Side-chain edits in a minibinder against a 2Fe-2S ferredoxin domain

A surface that mixes acidic side chains, exposed hydrophobic groups and open loop backbone sets a binder competing tasks: it must cover the nonpolar parts without stranding charges or hydrogen-bonding groups away from water. Such a site lay on the target here, a 2Fe-2S ferredoxin-type domain-containing protein from Alphaproteobacteria.

Target sequence: MDTQKITFSFVSPDGDRQDVTASPGETVMQVAYQHGIEGIAAECGGSMSCGTCHVVLDAAAFERLDAPTEGEIEMLDLVSSARQPTSRLSCQVKVSEGLAGASVHIPESQF

The binder was a 93-residue minibinder that faced the site with its second and third helices.

Starting sequence: QYRNFSRREAREIIAYSRRRAIFFSDFARRHRELRAGGGALPRADVLSVEREIKRLVHILNHLGHQFRNDPELFKELRELQMDYRFYFHILKQ

Structure prediction before any mutation:
């Protein structure tokens, strides 16, 4: 039983922010789906095979969270042109205390 | 990194990429089948195909961005990008 919620923000390519509250253990991709966030296609449903759940974390959040696996790093090489040093696949990012207060930026395109 | 391509050049790259996709699809399928049976394709061959897929994905990504406002080309490029990413994923498993 986990009653502690984590609040963080999605930031659209236009700069619009939407605060969300989510439970530890969910993925950022799942939270985006549940809150109707546009711009995360997630064509493969989170299996990491499509690279269409790409997000860019603020630097502080990126450093606080577990590092991406080698498989994620290799798939990130294949995302559309928006890859940044703090890019993650949102299906691989678990909601945790490290995400509290974070800005999760949605790239202009998943393709 | 890449210059802009003409629409004709983009179509030529798309056509080439579709022909290579047939090979990549078959290669990825064979890889998956052999691994399921406890075997493997030669590692050098797998690495070579992975490198080719990555190189073509980077070109396809550039074209997708360049032609993002051309619905016909964008749709074709999006489909190829998805297929290539999938083949790469299968090879990395």
């Amino acid at each position: 039983m986990d009653t502690q919620k984590i609040t963080f923000s999605f930031v659209s390519p236009d700069g619009d922010r939407q605060d969300v509250t989510a439970s530890p253990g969910e993925t950022v991709m799942q939270v985006a789906y549940q809150h109707g966030i546009e711009g995360i296609a997630a064509e493969c449903g989170g299996s990491m095979s499509c690279g269409t759940c790409h997000v860019v974390l603020d630097a502080a959040a990126f450093e606080r969270l577990d590092a991406p696996t080698e498989g994620e790093i290799e798939m990130l090489d294949l995302v559309s042109s928006a890859r940044q040093p703090t890019s993650r696949l949102s299906c691989q990012v678990k909601v945790s205390e490290g995400l509290a207060g974070a800005s999760v930026h949605i790239p202009e395109s998943q393709f | 990194q890449y210059r802009n391509f003409s629409r004709r050049e983009a179509r030529e790259i798309i056509a080439y990429s579709r022909r290579r996709a047939i090979f990549f699809s078959d290669f990825a399928r064979r890889h998956r089948e052999l691994r399921a049976g406890g075997g493997a394709l030669p590692r050098a061959d797998v690495l070579s195909v992975e490198r080719e897929i990555k190189r073509l994905v980077h070109i396809l990504n550039h074209l997708g961005h360049q032609f993002r406002n051309d619905p016909e080309l964008f749709k074709e490029l999006r489909e190829l990008q998805m297929d290539y990413r999938f083949y790469f994923h299968i090879l990395k498993q």

All structures and binding effects described here were computed, and none was measured in an experiment. Each candidate made one edit to the current lead, meaning the best design up to that point.

Candidate 1. Lys92→Leu, in helix 3, made predicted binding stronger. The lysine had formed a salt bridge with target Glu74, whereas leucine lay against both Glu74 and Met75. Binder Lys54 picked up a bridge to Glu74, binder Phe88 reached Met75, and binder His58 hydrogen-bonded to the backbone of target Asp77. Nonpolar cover for the methionine probably helped while the acid stayed paired. This became the current lead.

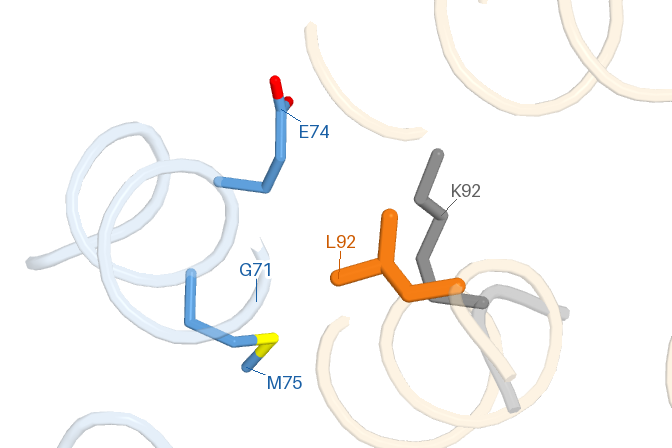
Lys92→Leu, with the old side chain gray, the new one orange, and target Gly71, Glu74 and Met75 blue. Dashes in these pictures mark polar contacts in a single prediction; the discussion ignores those that don't recur across predictions.

Candidate 2. Gln81→Tyr, in helix 3, was predicted to be tolerated, without a gain. Glutamine had only grazed target Phe111, while tyrosine rested on it and hydrogen-bonded to the target backbone at Leu78 and Ser80. However, binder Lys54 and His58 lost their polar links to target Asp77, and binder Asn61 its bond to target Val79, perhaps cancelling the benefit. The lead was unchanged.

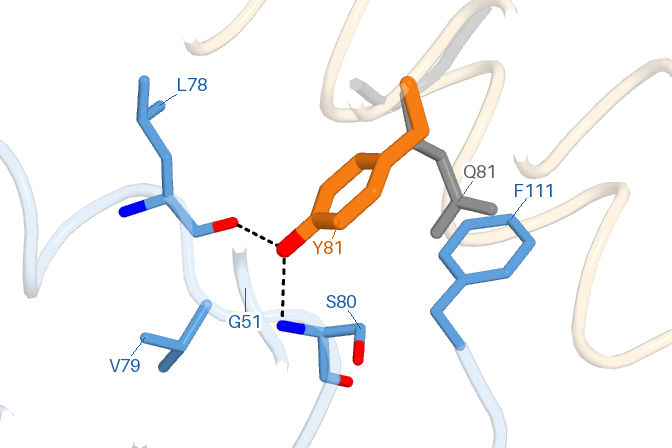
Gln81→Tyr beside target Leu78, Ser80 and Phe111.

Candidate 3. With His65→Lys, in helix 2, predicted affinity decreased. Histidine had lacked a consistent partner, and lysine found a hydrogen bond to target Ser81. Meanwhile binder Asn61 and His89 lost their bonds to the target backbone at Val79 and Met48, respectively, which may have outweighed the addition. The lead kept histidine.

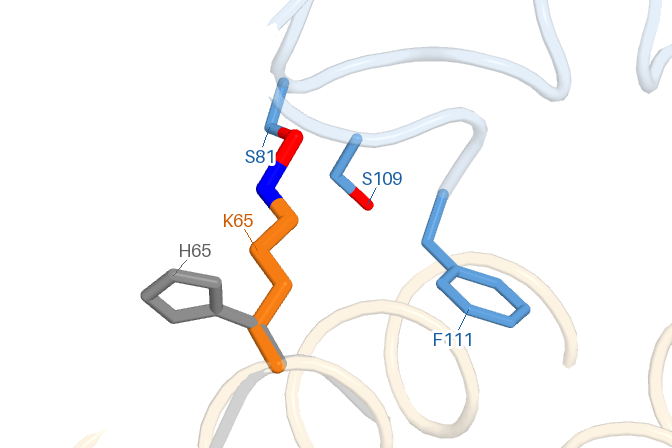
His65→Lys with target Ser81, Ser109 and Phe111.

Candidate 4. Glu50→Arg, in helix 2, was predicted to be advantageous. The glutamate had made no lasting contact, but arginine formed a salt bridge with target Glu74, and binder Leu92 settled against target Gly71. Reversing the charge near an acidic helix plausibly turned repulsion into attraction. The edit joined Leu92 in the current lead.

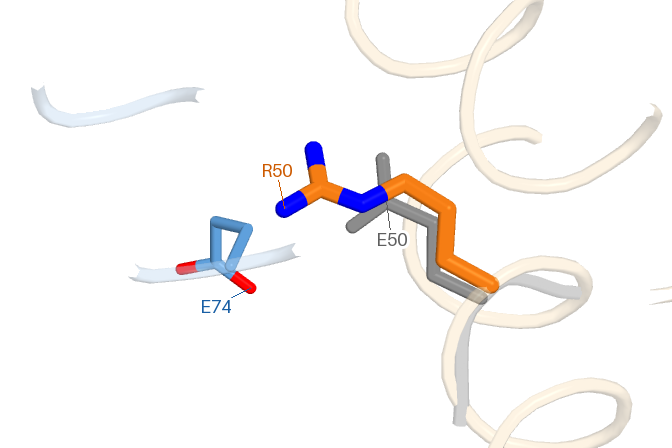
Glu50→Arg and target Glu74.

Candidate 5. The modelled interaction got weaker with Arg78→Tyr, in helix 3. Arginine had leaned on target Phe111. Tyrosine did so too and added a hydrogen bond to target Glu43, but binder Asn61 lost its bonds to the target backbone. That loss, or the removal of positive charge near Glu43, may have been the cost. Arginine stayed.

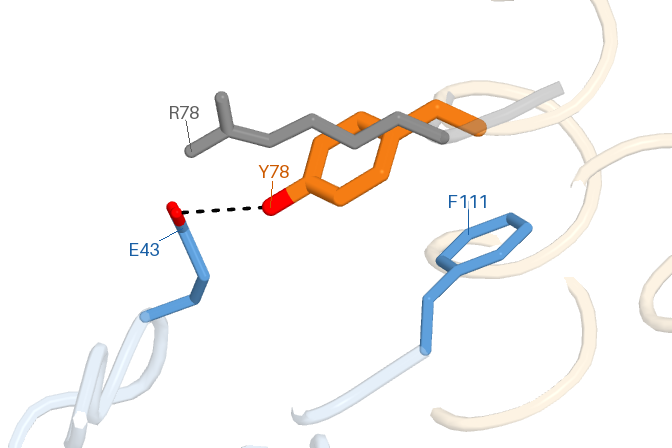
Arg78→Tyr near target Glu43 and Phe111.

Candidate 6. His89→Thr, in helix 3, was inferior by the score. Histidine had touched target Met48, Ser49 and Met75 and hydrogen-bonded to the Met48 backbone. Threonine retained only the Ser49 contact, apparently being too short to span the gap between the target's loop and helix. The edit was dropped.

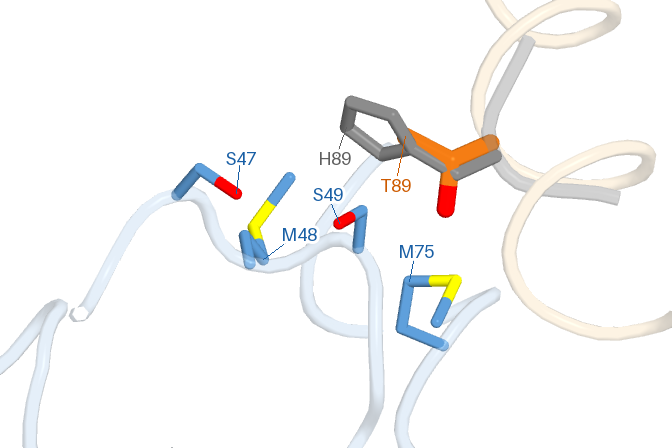
His89→Thr with target Met48, Ser49 and Met75.

Candidate 7. Predicted binding was weaker after Arg85→Leu, in helix 3. Arginine had hydrogen-bonded to the target backbone at Cys50, Leu78 and Gln110. Leucine nestled among target Thr52, Met75, Leu78 and Val79, but its side chain cannot donate hydrogen bonds. Hydrophobic packing seemed a poor substitute for a guanidinium group that linked separate segments of the target, and the lead retained arginine.

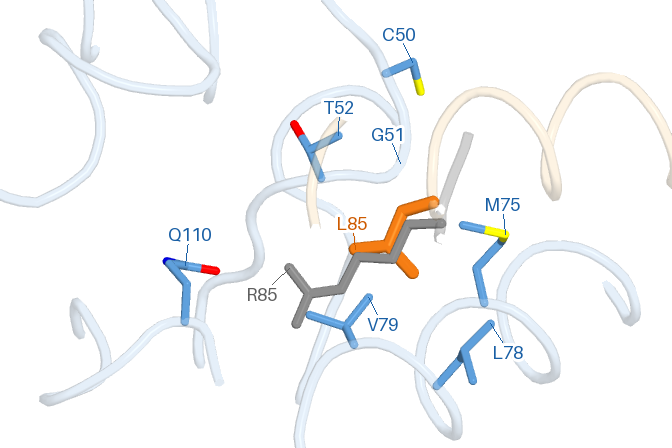
Arg85→Leu among target Cys50, Thr52, Met75, Leu78, Val79 and Gln110.

Candidate 8. Val57→Asp, in helix 2, was predicted to be severely damaging. Both side chains sat against target Leu78, but aspartate brought a carboxylate to a nonpolar partner, probably shedding water without compensation. Nearby, binder His58 and Asn61 lost their bonds to the target backbone at Asp77 and Leu78. The candidate was set aside.

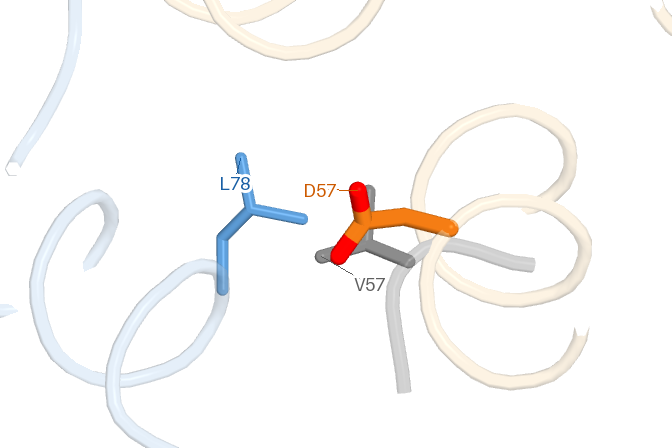
Val57→Asp next to target Leu78.

Candidate 9. Met82→Val, in helix 3, left predicted affinity about the same. Methionine had contacted target Glu43, Cys50 and Phe111, and the shorter valine kept all but Cys50. That particular contact therefore appeared dispensable. With nothing gained, the lead kept methionine.

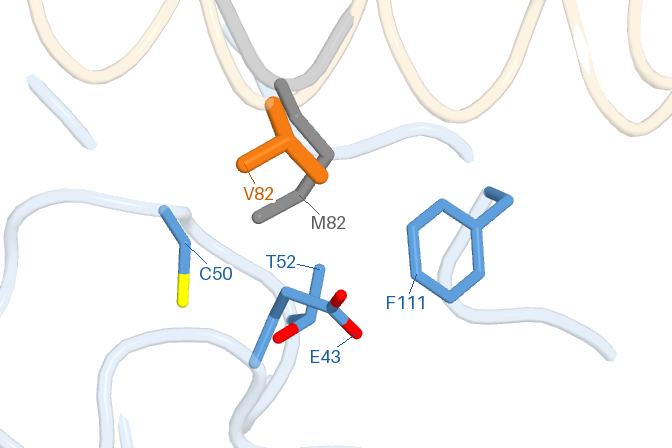
Met82→Val with target Glu43, Cys50 and Phe111.

Candidate 10. His65→Lys, now made on the lead carrying Arg50, increased predicted affinity. Histidine again had no stable contact, and this time lysine hydrogen-bonded to the backbone of target Ser80. Binder His89 still lost its bond to target Met48, but binder Asn61 held on to target Val79. These differences from candidate 3 might explain why the same edit fared differently in a new background. Lys65 was carried forward.

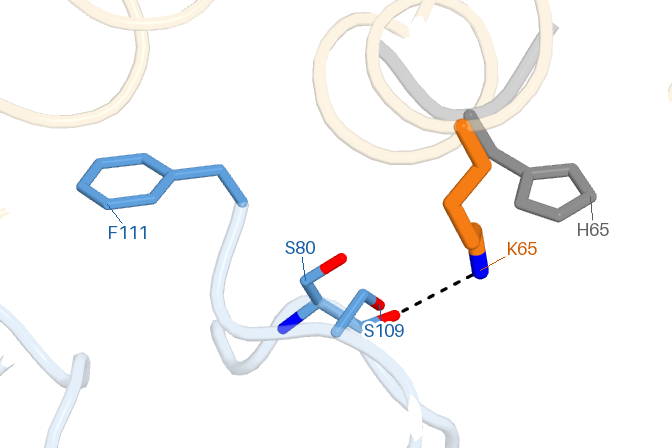
His65→Lys with target Ser80, Ser109 and Phe111.

Candidate 11. Val57→Leu weakened the modelled interaction. Leucine still met target Leu78, but binder Arg85 lost its bond to that residue's backbone, and binder Leu92 parted from target Gly71. Taken with the aspartate result, this suggested that the position needed a compact shape as well as nonpolar chemistry. Valine remained.

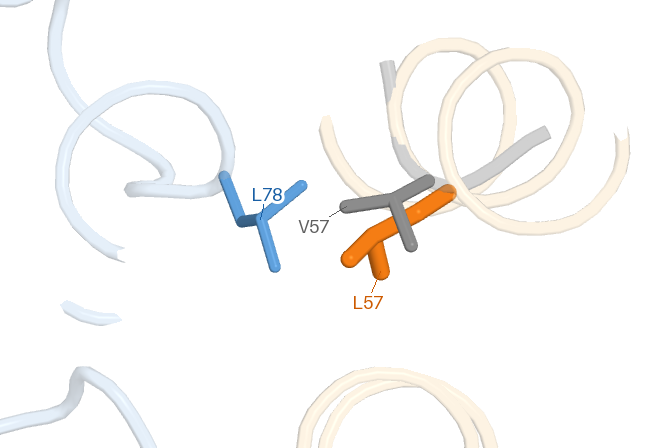
Val57→Leu beside target Leu78.

Candidate 12. Leu92→His was predicted to be damaging. Histidine kept leucine's contacts with target Gly71 and Glu74 and reached Glu70, but both it and binder His89 lost touch with target Met75. Of lysine, histidine and leucine, only leucine had reached that methionine, a likely reason for its advantage. It stayed in the lead.

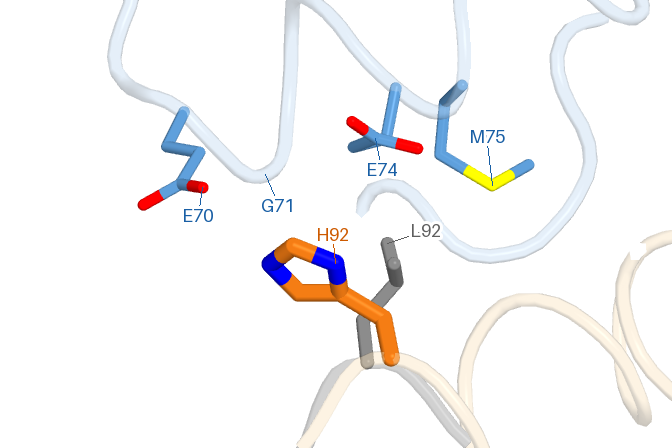
Leu92→His with target Glu70, Gly71, Glu74 and Met75.

Candidate 13. Gln81→Tyr, repeated with Arg50 and Lys65 in place, made predicted binding weaker. Glutamine by now rested on target Phe111. Tyrosine preserved that contact and again bonded to the target backbone at Leu78 and Ser80, but binder Met82 came away from target Glu43 and Phe111, and binder Arg85 lost its bond to target Gln110. The bulky ring may have crowded its neighbours, and it was not adopted.

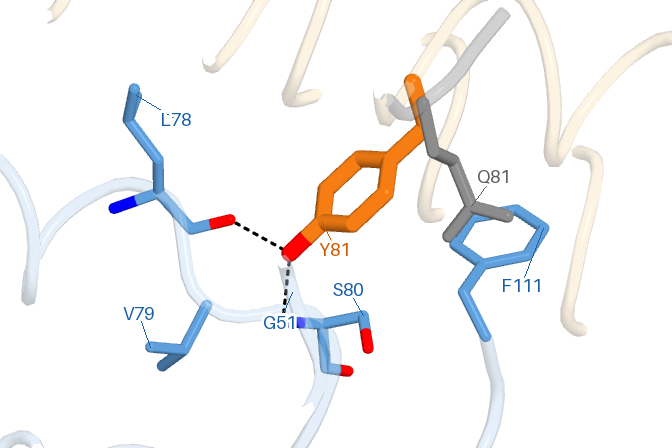
Gln81→Tyr near target Leu78, Val79, Ser80 and Phe111.

Candidate 14. Predicted affinity decreased with Arg78→Thr. In this lead, arginine both touched target Phe111 and formed a salt bridge with target Glu43, whereas threonine managed only the Phe111 contact. Since a large and a small neutral replacement had each fallen short, positive charge probably mattered here. Arginine was retained.

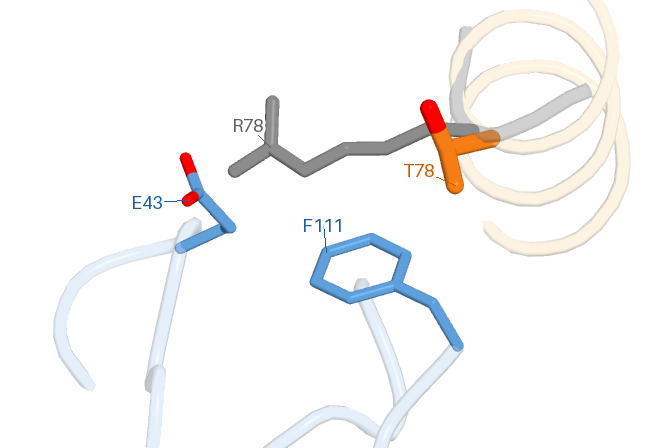
Arg78→Thr with target Glu43 and Phe111.

Candidate 15. His58→Lys, in helix 2, was about level with the current lead by the score. Lysine reproduced histidine's hydrogen bond to the backbone of target Asp77, suggesting that either donor would serve. The lead was left as it was.

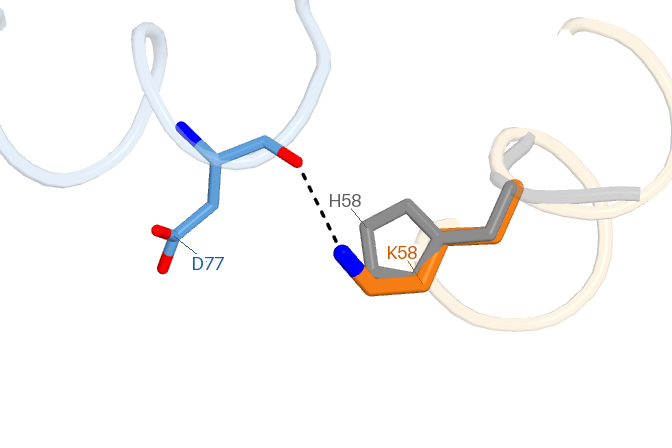
His58→Lys beside target Asp77.

Candidate 16. Tyr84→Phe, in helix 3, made little difference to predicted binding. Neither ring engaged the target consistently, so removing the hydroxyl presumably took nothing from the interface. Tyrosine was kept.

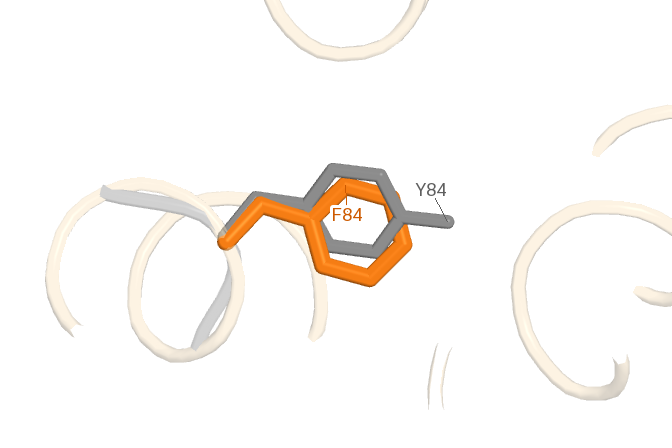
Tyr84→Phe, with no target residue near enough to be drawn.

Candidate 17. With Asn61→Val, in helix 2, the modelled interaction got far weaker. Valine still touched target Ser80 but could not replace asparagine's hydrogen bonds to the target backbone at Leu78 and Val79. Binder Arg85 also lost its bond to target Gln110. A nonpolar group here probably left polar backbone covered but unpaired. The edit was discarded.

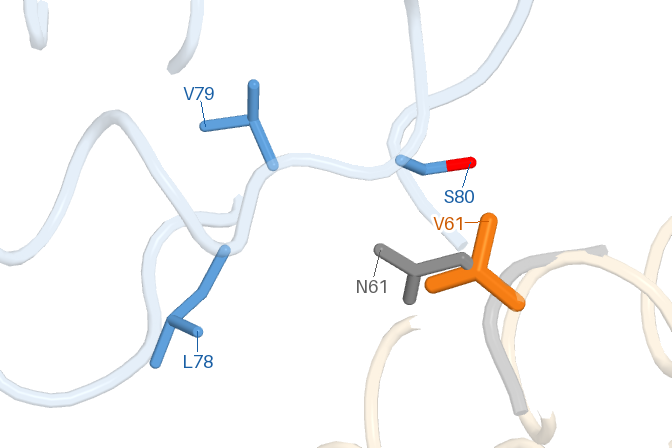
Asn61→Val with target Leu78, Val79 and Ser80.

The best design overall was candidate 10, which combined Lys92→Leu, Glu50→Arg and His65→Lys. It was far superior to the start by the score, and its interface was predicted with confidence.

Final sequence: QYRNFSRREAREIIAYSRRRAIFFSDFARRHRELRAGGGALPRADVLSVRREIKRLVHILNHLGKQFRNDPELFKELRELQMDYRFYFHILLQ

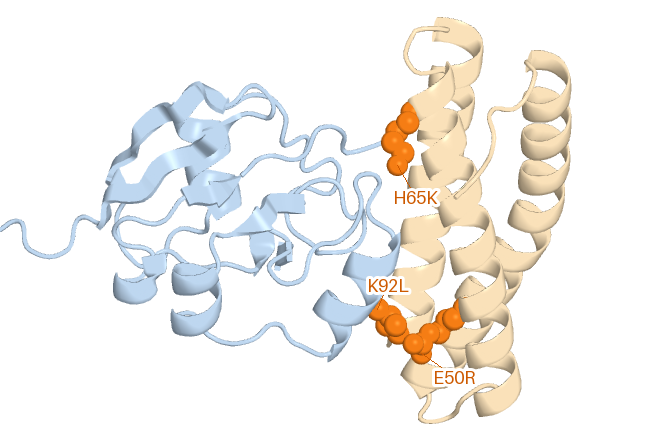
The final complex, with the target pale blue, the binder pale orange, and side chains that differ from the start as orange spheres.

Overall, the predictions favored a binder that paired the target's exposed backbone with polar side chains, notably Asn61 and Arg85, while its His89 spanned loop and helix. They favored closely fitted nonpolar groups over the hydrophobic patch: compact Val57 on target Leu78, and Leu92 on target Met75. Positive charge suited the acids, with binder Arg50 facing target Glu74 and binder Arg78 facing target Glu43, while binder Lys65 helped only once Arg50 was present. Binder Lys54, Phe74, Phe86 and Phe88 also made contact but were never varied.

Binder positions 58, 82 and 84 tolerated the similar side chains tried. The predictions disfavored an acid or extra bulk at 57, nonpolar replacements at 61 and 85, neutral ones at 78, a short side chain at 89 and polar ones at 92. Tyrosine at 81 was neutral at best, a caution against adding contacts at the expense of those already in place.